# Mutating a minibinder against an actinomycete TIM barrel protein

The surface covered by this 77-residue minibinder consisted mostly of loops on its target, a TIM barrel protein from Actinomycetes. Beside those loops lay a pocket lined with hydrophobic and acidic side chains.

Target sequence: MRNELSVCVEMLFREFGDPMSARQLTAAKTAGINKVEFWLWRNKDIDAIERSLADTGLSVLSMVSQPQGHLVDPAQRNEFLQGVRESIPVAKRLEIPNLVVLSGNAREGVPDLEQREALTEALRAAAPLAEEAGVTLILEPLNTRVDHVGNYLDSTKVALDVLNDVDSPNIRLLYDLYHSVVMDEDPAEVLRGAGHLIGHVQIADHPGRHEPGSGGVDWKREIHALQAVGYSGGIGLEYTPSDGDSIKSLQHIREAITGA

Starting binder: MIDLKKLSIKEALKIADDYAKKNGLKDKFDIKDVFDILRFSDDGIKGLIFLTRDGVIILDEKGNIEYREPSSDDFIR

Here is the predicted structure of the unmutated complex.
């Protein structure tokens, strides 16, 4: 398999310690992990993380900018942009290339086009910040059927249309296949012709959001679909181990997603 | 039992807002600051979690409502 794997430590390796703790990162490195991802930086000790990354040799592929400041709401745009401005120094310090951004909740009584335009405008306003800093903002659609009641952006097609309208190399898609398949999207269909817009990919099986092979996703088919659109970047493992054993859940992951 | 599948987002937010007002929690929880609403299932009991930076309200299908301080484990995506 050509894609490099990373591990989201907000979900995996929790049996070893809190997300990004020295004990957790040491356990991940000992288990053969070289790249990790996490979510919120504001609830963490950045000095300690920097030391732990240096000690383990781990690198970080992504973190969240901040969940506050809904992109679909023009009244919250300044809050969103300030979150990006504050997150960029942390990303630069920790050498994190990707900042996850989220649409926010759909606004009751507001036409869909208005919210889509607000989302596009928020990302256009953020693009110069990302471009100057050399970081990528990765927009993540989230499922509304199982996890995120009322999230506006639950469609990969809408996300891709927005990204085409923004037209910045530093604003890309975070394609989280788990959320996509929960919404009954077919990866091959929704990503057709759009591989160049994919900044990062994350995976988990459905149902349950456990390791690939634990659910009903046809991993050979879906990994092939990613490769067929030209995606060669990382694949982040973002799941809860089905039996609470992170290391065991990783033992067959490459076979589960490639058949080898 | 509350049928959480039939509960609109507006109705769910109204329930959380009323609880916060009734219990003197408006300085810790304001629905305008809710950045996400999560579904959960715990021991077969379903519910919703309303997330803000300063406080969390949890509503289950049995009609139980509680407030708690935010935790590093509350945010998921």
């Amino acid at each position: 398999m050509r894609n490099e794997l990373s591990v989201c430590v907000e979900m995996l390796f929790r049996e070893f310690g809190d997300p990004m703790s020295a004990r957790q990162l040491t356990a991940a490195k000992t288990a053969g992990i070289n790249k990790v991802e996490f979510w919120l930086w504001r609830n963490k000790d950045i000095d300690a993380i920097e030391r732990s990354l240096a000690d383990t040799g781990l690198s970080v592929l992504s973190m969240v900018s901040q969940p506050q400041g809904h992109l679909v709401d023009p009244a919250q745009r300044n809050e969103f942009l300030q979150g990006v401005r504050e997150s960029i120094p942390v990303a630069k310090r920790l050498e994190i290339p990707n900042l996850v951004v989220l649409s926010g909740n759909a606004r009751e009584g507001v036409p869909d086009l208005e919210q889509r335009e607000a989302l596009t405008e928020a990302l256009r306003a953020a693009a110069p910040l990302a471009e100057e800093a050399g970081v990528t903002l990765i927009l993540e659609p989230l499922n509304t059927r199982v996890d995120h009641v009322g999230n506006y952006l639950d469609s990969t097609k809408v996300a891709l249309d927005v990204l085409n309208d923004v037209d910045s190399p530093n604003i890309r898609l975070l394609y989280d296949l788990y959320h996509s398949v929960v919404m009954d999207e077919d990866p091959a269909e929704v990503l057709r012709g759009a591989g160049h817009l994919i900044g990062h990919v994350q995976i988990a099986d459905h149902p349950g959001r456990h390791e690939p092979g634990s659910g009903g996703v046809d991993w050979k088919r879906e990994i092939h679909a990613l490769q067929a659109v030209g995606y060669s970047g990382g694949i982040g493992l973002e799941y809860t181990p089905s039996d609470g054993d992170s290391i065991k859940s990783l033992q067959h992951i490459r076979e589960a997603i490639t058949g080898a | 039992m509350i049928d959480l599948k039939k509960l609109s987002i507006k109705e769910a937010l109204k329930i959380a807002d009323d609880y916060a007002k009734k219990n003197g929690l408006k300085d810790k929880f304001d629905i305008k600051d809710v950045f996400d609403i999560l579904r959960f299932s715990d021991d077969g009991i379903k519910g919703l979690i309303f997330l803000t930076r300063d406080g969390v309200i949890i509503l289950d299908e049995k009609g139980n409502i509680e407030y708690r301080e935010p935790s590093s484990d509350d945010f998921i995506r």

All structures and binding effects here were model predictions, and experiments might show something different.

The binder's first strand, residues 35 to 39, ran along the target's Val146 to Val149 loop, while its tail placed Phe75 against the target's Trp39 and Arg77 in the pocket. Each step mutated the baseline, the best design up to then. Mutated residues always belong to the binder, and the partners they touch belong to the target.

## Step 1: Phe35 to Ile, Asp36 to Thr

Phe35 rested against Pro67 and Gln68, and Asp36 hydrogen-bonded to His148. This variant was predicted to be a much worse binder than the baseline. Ile35 kept the old contacts, but Thr36 only grazed His148. The lost hydrogen bond may have mattered, though the two mutations could not be separated.

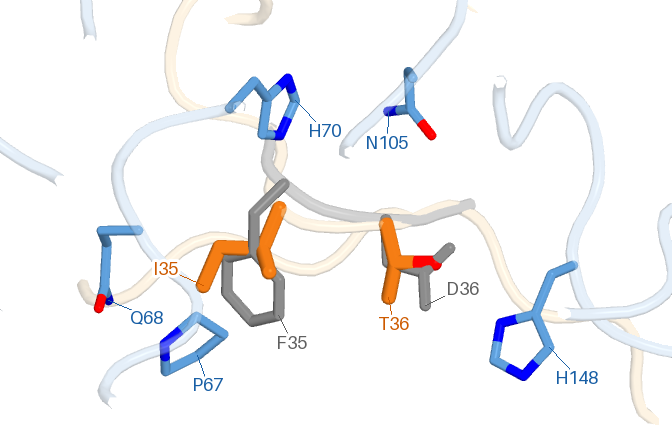
Phe35 to Ile and Asp36 to Thr, with old side chains gray, new ones orange and the target's Pro67, Gln68 and His148 blue. Throughout, dashed lines are the polar contacts of just the one model drawn; the description keeps to bonds found in a majority of the models.

## Step 2: Phe35 to Leu, Arg77 to Lys

Phe35 again lay on Pro67 and Gln68, while Arg77 formed salt bridges with Glu140 and Glu238. Predicted binding improved, and this design became the baseline. Leu35 preserved the packing, and Lys77 kept both bridges while adding a backbone hydrogen bond to His148. The slimmer cation may have suited the pocket, but either mutation could have contributed.

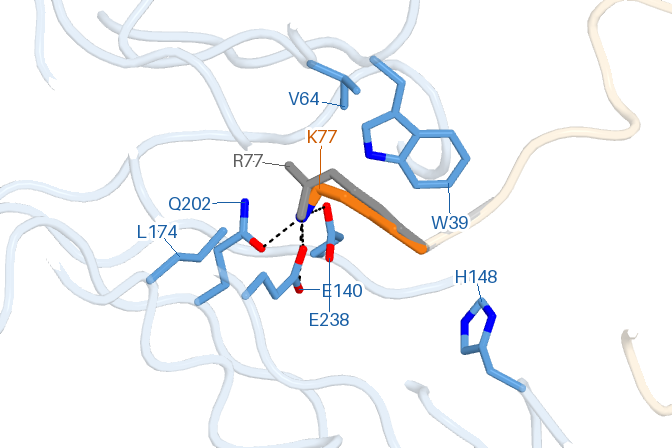
Arg77 to Lys among the target's Trp39, Glu140, His148 and Glu238.

## Step 3: Val34 to Thr, Ile37 to Leu

Val34 brushed His70 and Asn105, while Ile37 packed against Val149 and paired with its backbone. The variant was dropped, with far weaker predicted binding. Thr34 gained backbone hydrogen bonds, but Leu37 lost the pairing. Leucine lacks the beta branch that favors strand geometry, a possible cause.

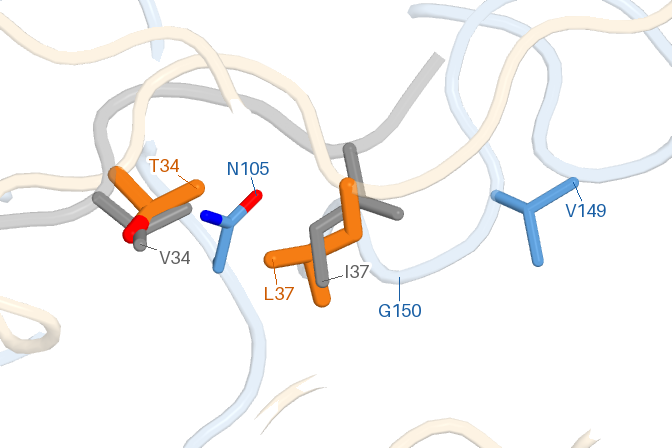
Ile37 to Leu and Val34 to Thr near the target's Asn105, Val149 and Gly150.

## Step 4: Leu35 to Tyr, Lys77 to Ile

Leu35 touched Pro67 and Gln68, and Lys77 bridged the pocket's glutamates. When the pair was modeled, the complex was about as stable as the baseline, which was retained. Tyr35 lay on Pro67, while Ile77 gave up the bridges and packed against Trp39, Leu102 and Leu142. Hydrophobic contact, or the tyrosine, may have offset the lost charge.

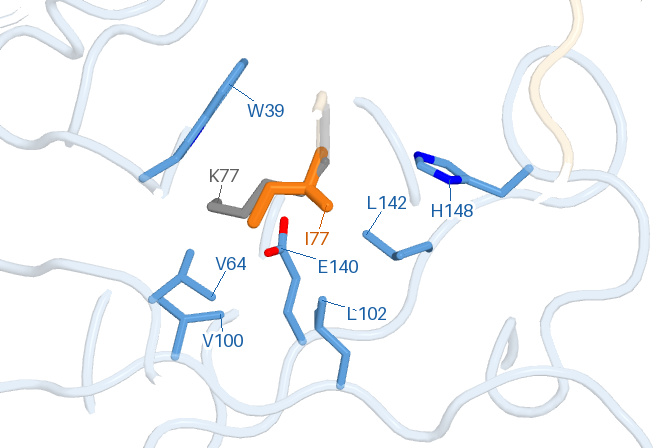
Lys77 to Ile beside the target's Trp39, Leu102, Glu140 and Leu142.

## Step 5: Arg39 to Ala, Ile76 to Val

The binder's Arg39 lay across Val146 and Val149, and Ile76 touched the target's Trp39. With both shortened, the binder was expected to grip about as tightly, so the baseline stood. Ala39 kept only the backbone pairing with Asp147, and Val76 still reached Trp39. Position 39 apparently worked largely through its main chain.

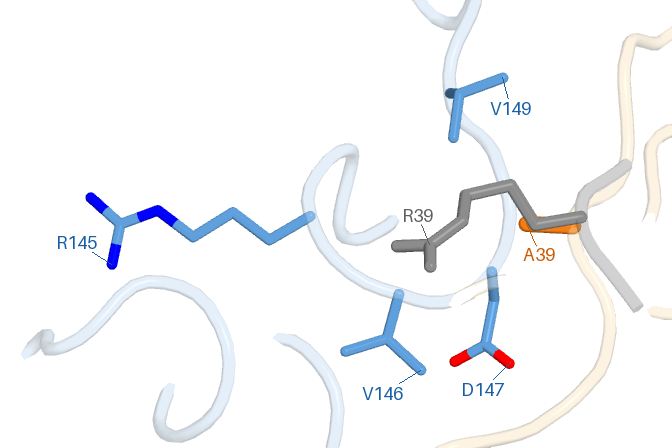
Arg39 to Ala beside the target's Val146, Asp147 and Val149.

## Step 6: Ile37 to Leu, Lys77 to Arg

Ile37 paired with Val149, and Lys77 filled the pocket. Computed binding strength was far lower than for the baseline. Yet Leu37 kept its pairing this time, and Arg77 held both salt bridges, losing only the Val64 contact and the His148 bond. These modest differences did not explain so large a fall.

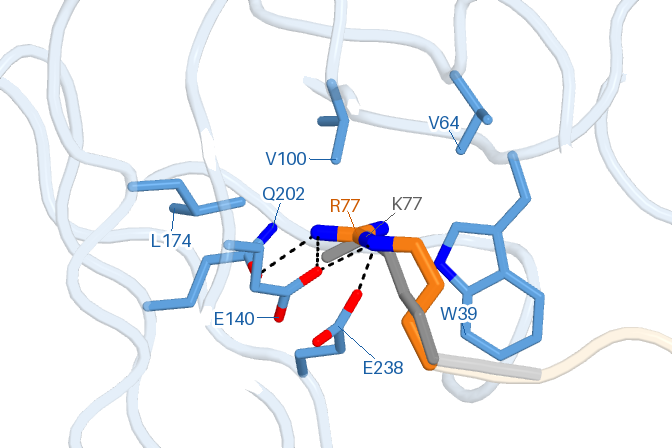
Lys77 to Arg among the target's Val64, Glu140 and Glu238.

## Step 7: Val34 to Ile, Lys77 to Gln

Val34 lightly met His70 and Asn105, while Lys77 engaged Glu140 and Glu238. The model made this variant a much worse binder. Ile34 gained a backbone bond to His70, but Gln77 formed no salt bridges, and the binder's Phe75 lost Trp39, Val64 and Leu102. Glutamine perhaps offered neither lysine's charge nor isoleucine's hydrophobic packing.

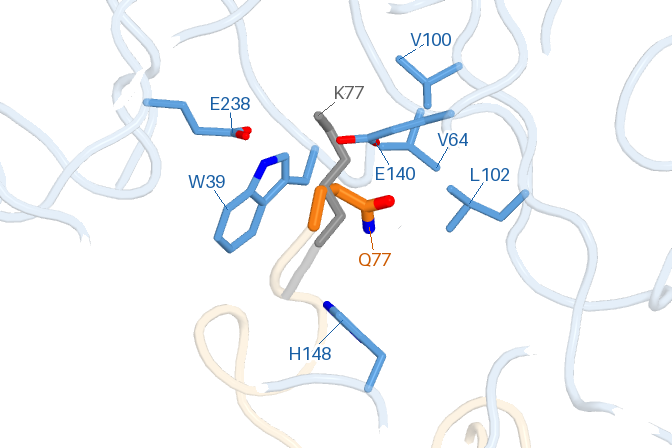
Lys77 to Gln near the target's Trp39, Val64, Glu140 and Glu238.

## Step 8: Ile37 to Val, Leu48 to Ala

Ile37 sat against Val149, which Leu48, on the binder's second strand, just reached. Modeled binding deteriorated sharply. Val37 lost the backbone pairing, and Ala48 made no lasting contact. Trimming both side chains may have left the paired strand poorly supported.

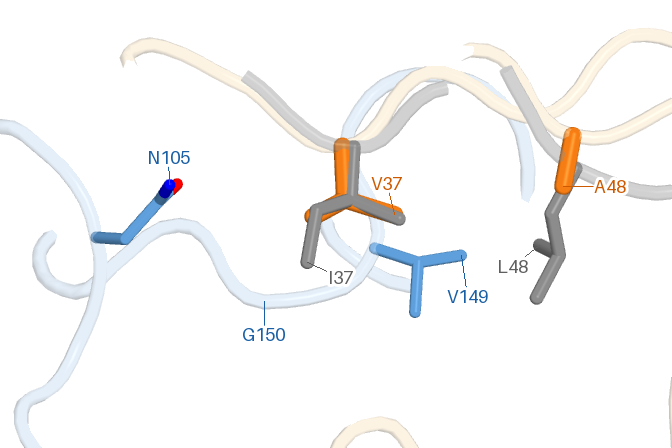
Ile37 to Val and Leu48 to Ala near the target's Val149 and Gly150.

## Step 9: Ile9 to Tyr, Leu35 to Ala

Ile9, in the binder's first helix, touched Val149 and Gly150, while Leu35 covered Pro67 and Gln68. This variant was discarded, as it was predicted to bind far worse. Tyr9 kept both partners, but Ala35 lost its packing and its backbone bond to His70. A methyl group was probably too small to cover that patch.

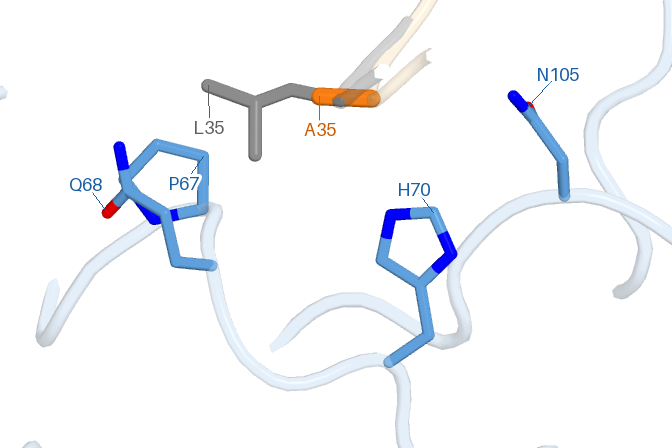
Leu35 to Ala beside the target's Pro67, Gln68 and His70.

## Step 10: Ile9 to Val, Leu48 to Lys

Both old residues met Val149, Leu48 only faintly. In the model, the complex was strongly destabilized. Val9 still packed there and Lys48 still grazed it, so contacts explained little. A charge at position 48 might have disturbed the binder's own hydrophobic packing.

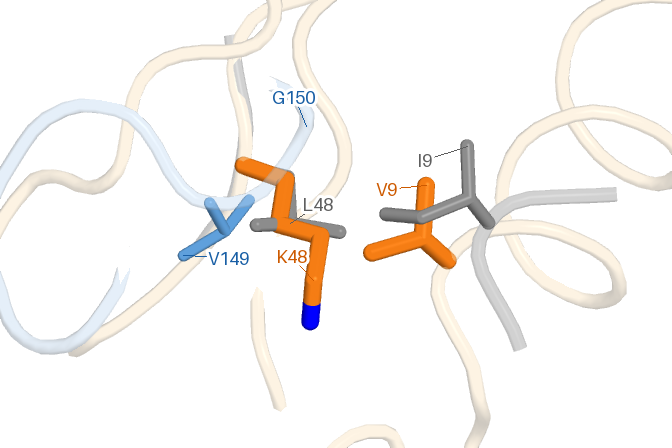
Ile9 to Val and Leu48 to Lys near the target's Val149 and Gly150.

## Step 11: Val34 to Leu, Ile37 to Val

Val34 skimmed His70 and Asn105, and Ile37 was paired with Val149. The mutated binder was expected to grip more loosely than the baseline. Both new residues kept those contacts, although the binder's Asp36 stopped packing on His148. Valine retained the beta branch, so isoleucine's extra carbon may also have counted.

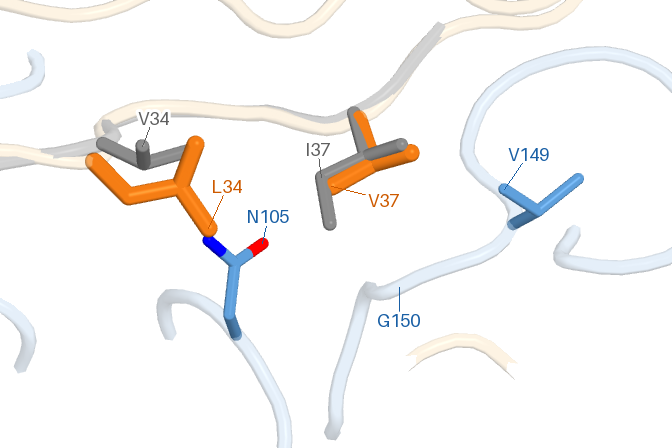
Ile37 to Val and Val34 to Leu near the target's Asn105 and Val149.

## Step 12: Ile37 to Met, Asp73 to Ser

Ile37 leaned on Val149, and Asp73, in the tail, formed a salt bridge with Arg14. Predicted binding strength fell far below the baseline. Met37 kept the backbone pairing but packed on Asn105 and Gly150 instead, and Ser73 lost the bridge. Either change could have been costly.

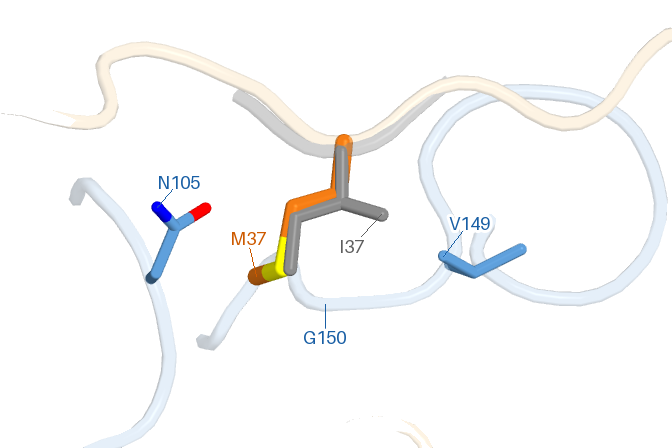
Ile37 to Met beside the target's Asn105, Val149 and Gly150.

## Step 13: Ile37 to Arg, Ile76 to Phe

Ile37 packed against Val149, and Ile76 against the target's Trp39. The variant was computed to be a much poorer binder. Phe76 added contact with Met11, but Arg37 traded Val149 packing for Asn105, and the binder's Leu35 lost its His70 bond. A long, charged side chain probably fitted this hydrophobic spot badly.

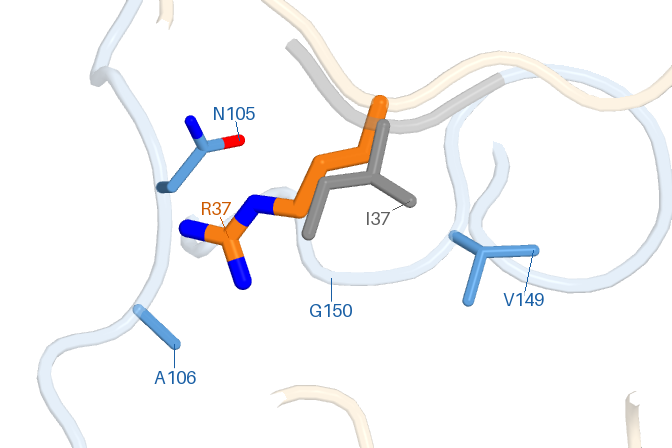
Ile37 to Arg near the target's Asn105, Val149 and Gly150.

## Step 14: Ile9 to Val, Leu35 to Tyr

Ile9 contacted Val149 and Gly150, and Leu35 contacted Pro67 and Gln68. Modeled binding improved, and this design became the baseline. Val9 drew back, Tyr35 kept both partners, and the binder's Ser72 gained packing and a backbone bond with the target's Asn43. Aromatic rings stack well on proline, a plausible reason, though neither mutation was tested alone.

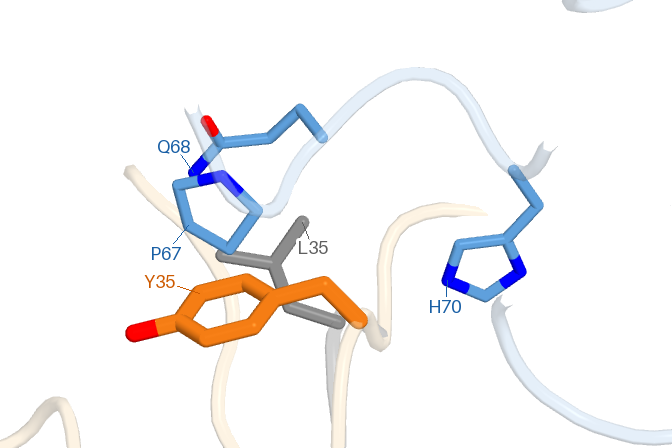
Leu35 to Tyr beside the target's Pro67, Gln68 and His70.

## Step 15: Arg39 to Leu, Lys77 to Arg

The binder's Arg39 covered Val146 and Val149 and bonded to Thr144's backbone, while Lys77 occupied the pocket. The variant was dropped for weaker predicted binding. Leu39 kept only Val146 and the Asp147 pairing, and Arg77 again lost Val64 and His148. Since alanine had been tolerated at 39, arginine at 77 was the likelier cause.

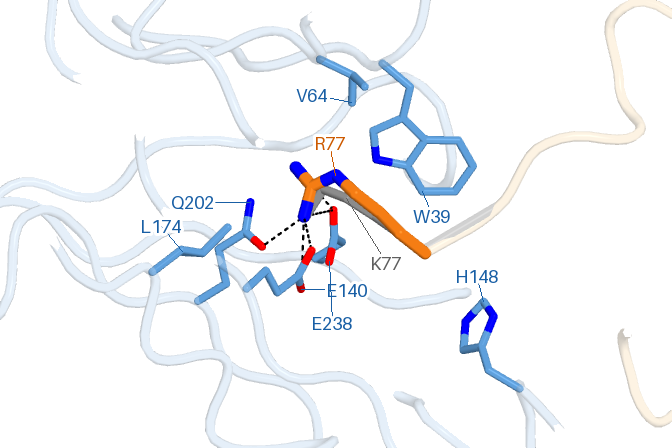
Lys77 to Arg among the target's Val64, Glu140, His148 and Glu238.

## Step 16: Asp73 to Glu, Phe75 to Tyr

Asp73 bridged to Arg14, and Phe75 nestled among the target's Trp39, Leu40, Val64, Pro67 and Leu102. The modeled complex was essentially unaffected, and the baseline stayed. Glu73 kept the bridge, while Tyr75 lost Val64 and Leu102. Preserving an acid and a ring was apparently enough.

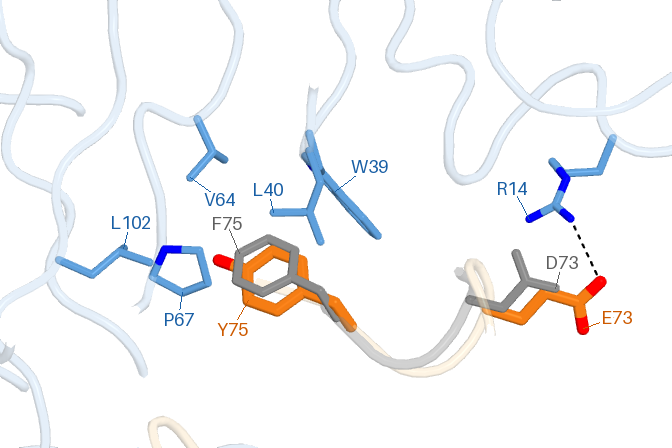
Phe75 to Tyr and Asp73 to Glu with the target's Arg14, Trp39, Leu40 and Pro67.

## Step 17: Arg39 to Phe, Arg53 to Leu

The binder's Arg39 lay along the Thr144 to Val149 loop, and Arg53 touched Gln68. The expected grip matched the baseline's, so neither mutation was kept. Phe39 spread over that loop and preserved the Asp147 pairing, while Leu53 still met Gln68. Neither charge seemed essential.

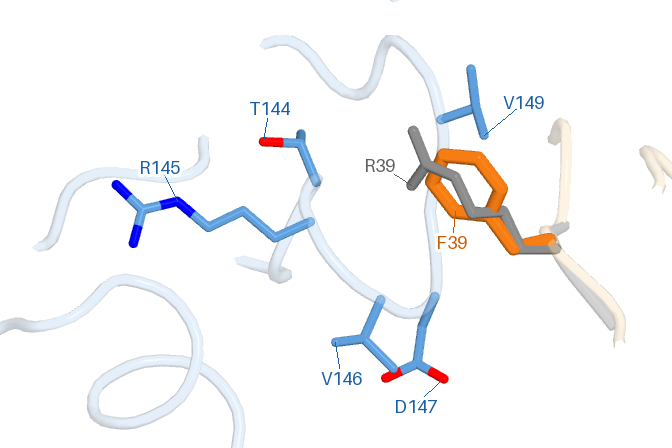
Arg39 to Phe beside the target's Arg145, Val146, Asp147 and Val149.

## What the target wanted from a binder

The best design came from step 14 and carried Val9, Tyr35 and Lys77. It was predicted to bind better than the start, with a confidently modeled interface.

Final binder: MIDLKKLSVKEALKIADDYAKKNGLKDKFDIKDVYDILRFSDDGIKGLIFLTRDGVIILDEKGNIEYREPSSDDFIK

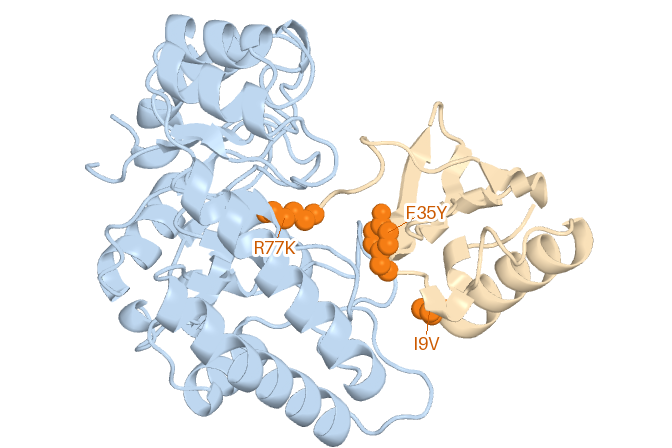
The final complex, with the target pale blue, the binder pale orange and side chains that differ from the start as orange spheres.

Along the binder's strand, the predictions favored a large side chain such as tyrosine at 35 against the target's Pro67, aspartate at 36 for His148, and isoleucine at 37 against Val149. Position 39 kept its backbone pairing with Asp147 whatever side chain was tried.

In the tail, they favored an acid at 73 for the target's Arg14, an aromatic ring at 75 beside Trp39, and lysine at 77 for Glu140 and Glu238, although isoleucine there broke even alongside Tyr35.

They argued against replacing the binder's Ile37 or Leu48, shrinking position 35 to alanine, and placing glutamine or arginine at 77. Every variant altering Val34 also fared worse. Because mutations always came in pairs, each of these preferences remained an inference.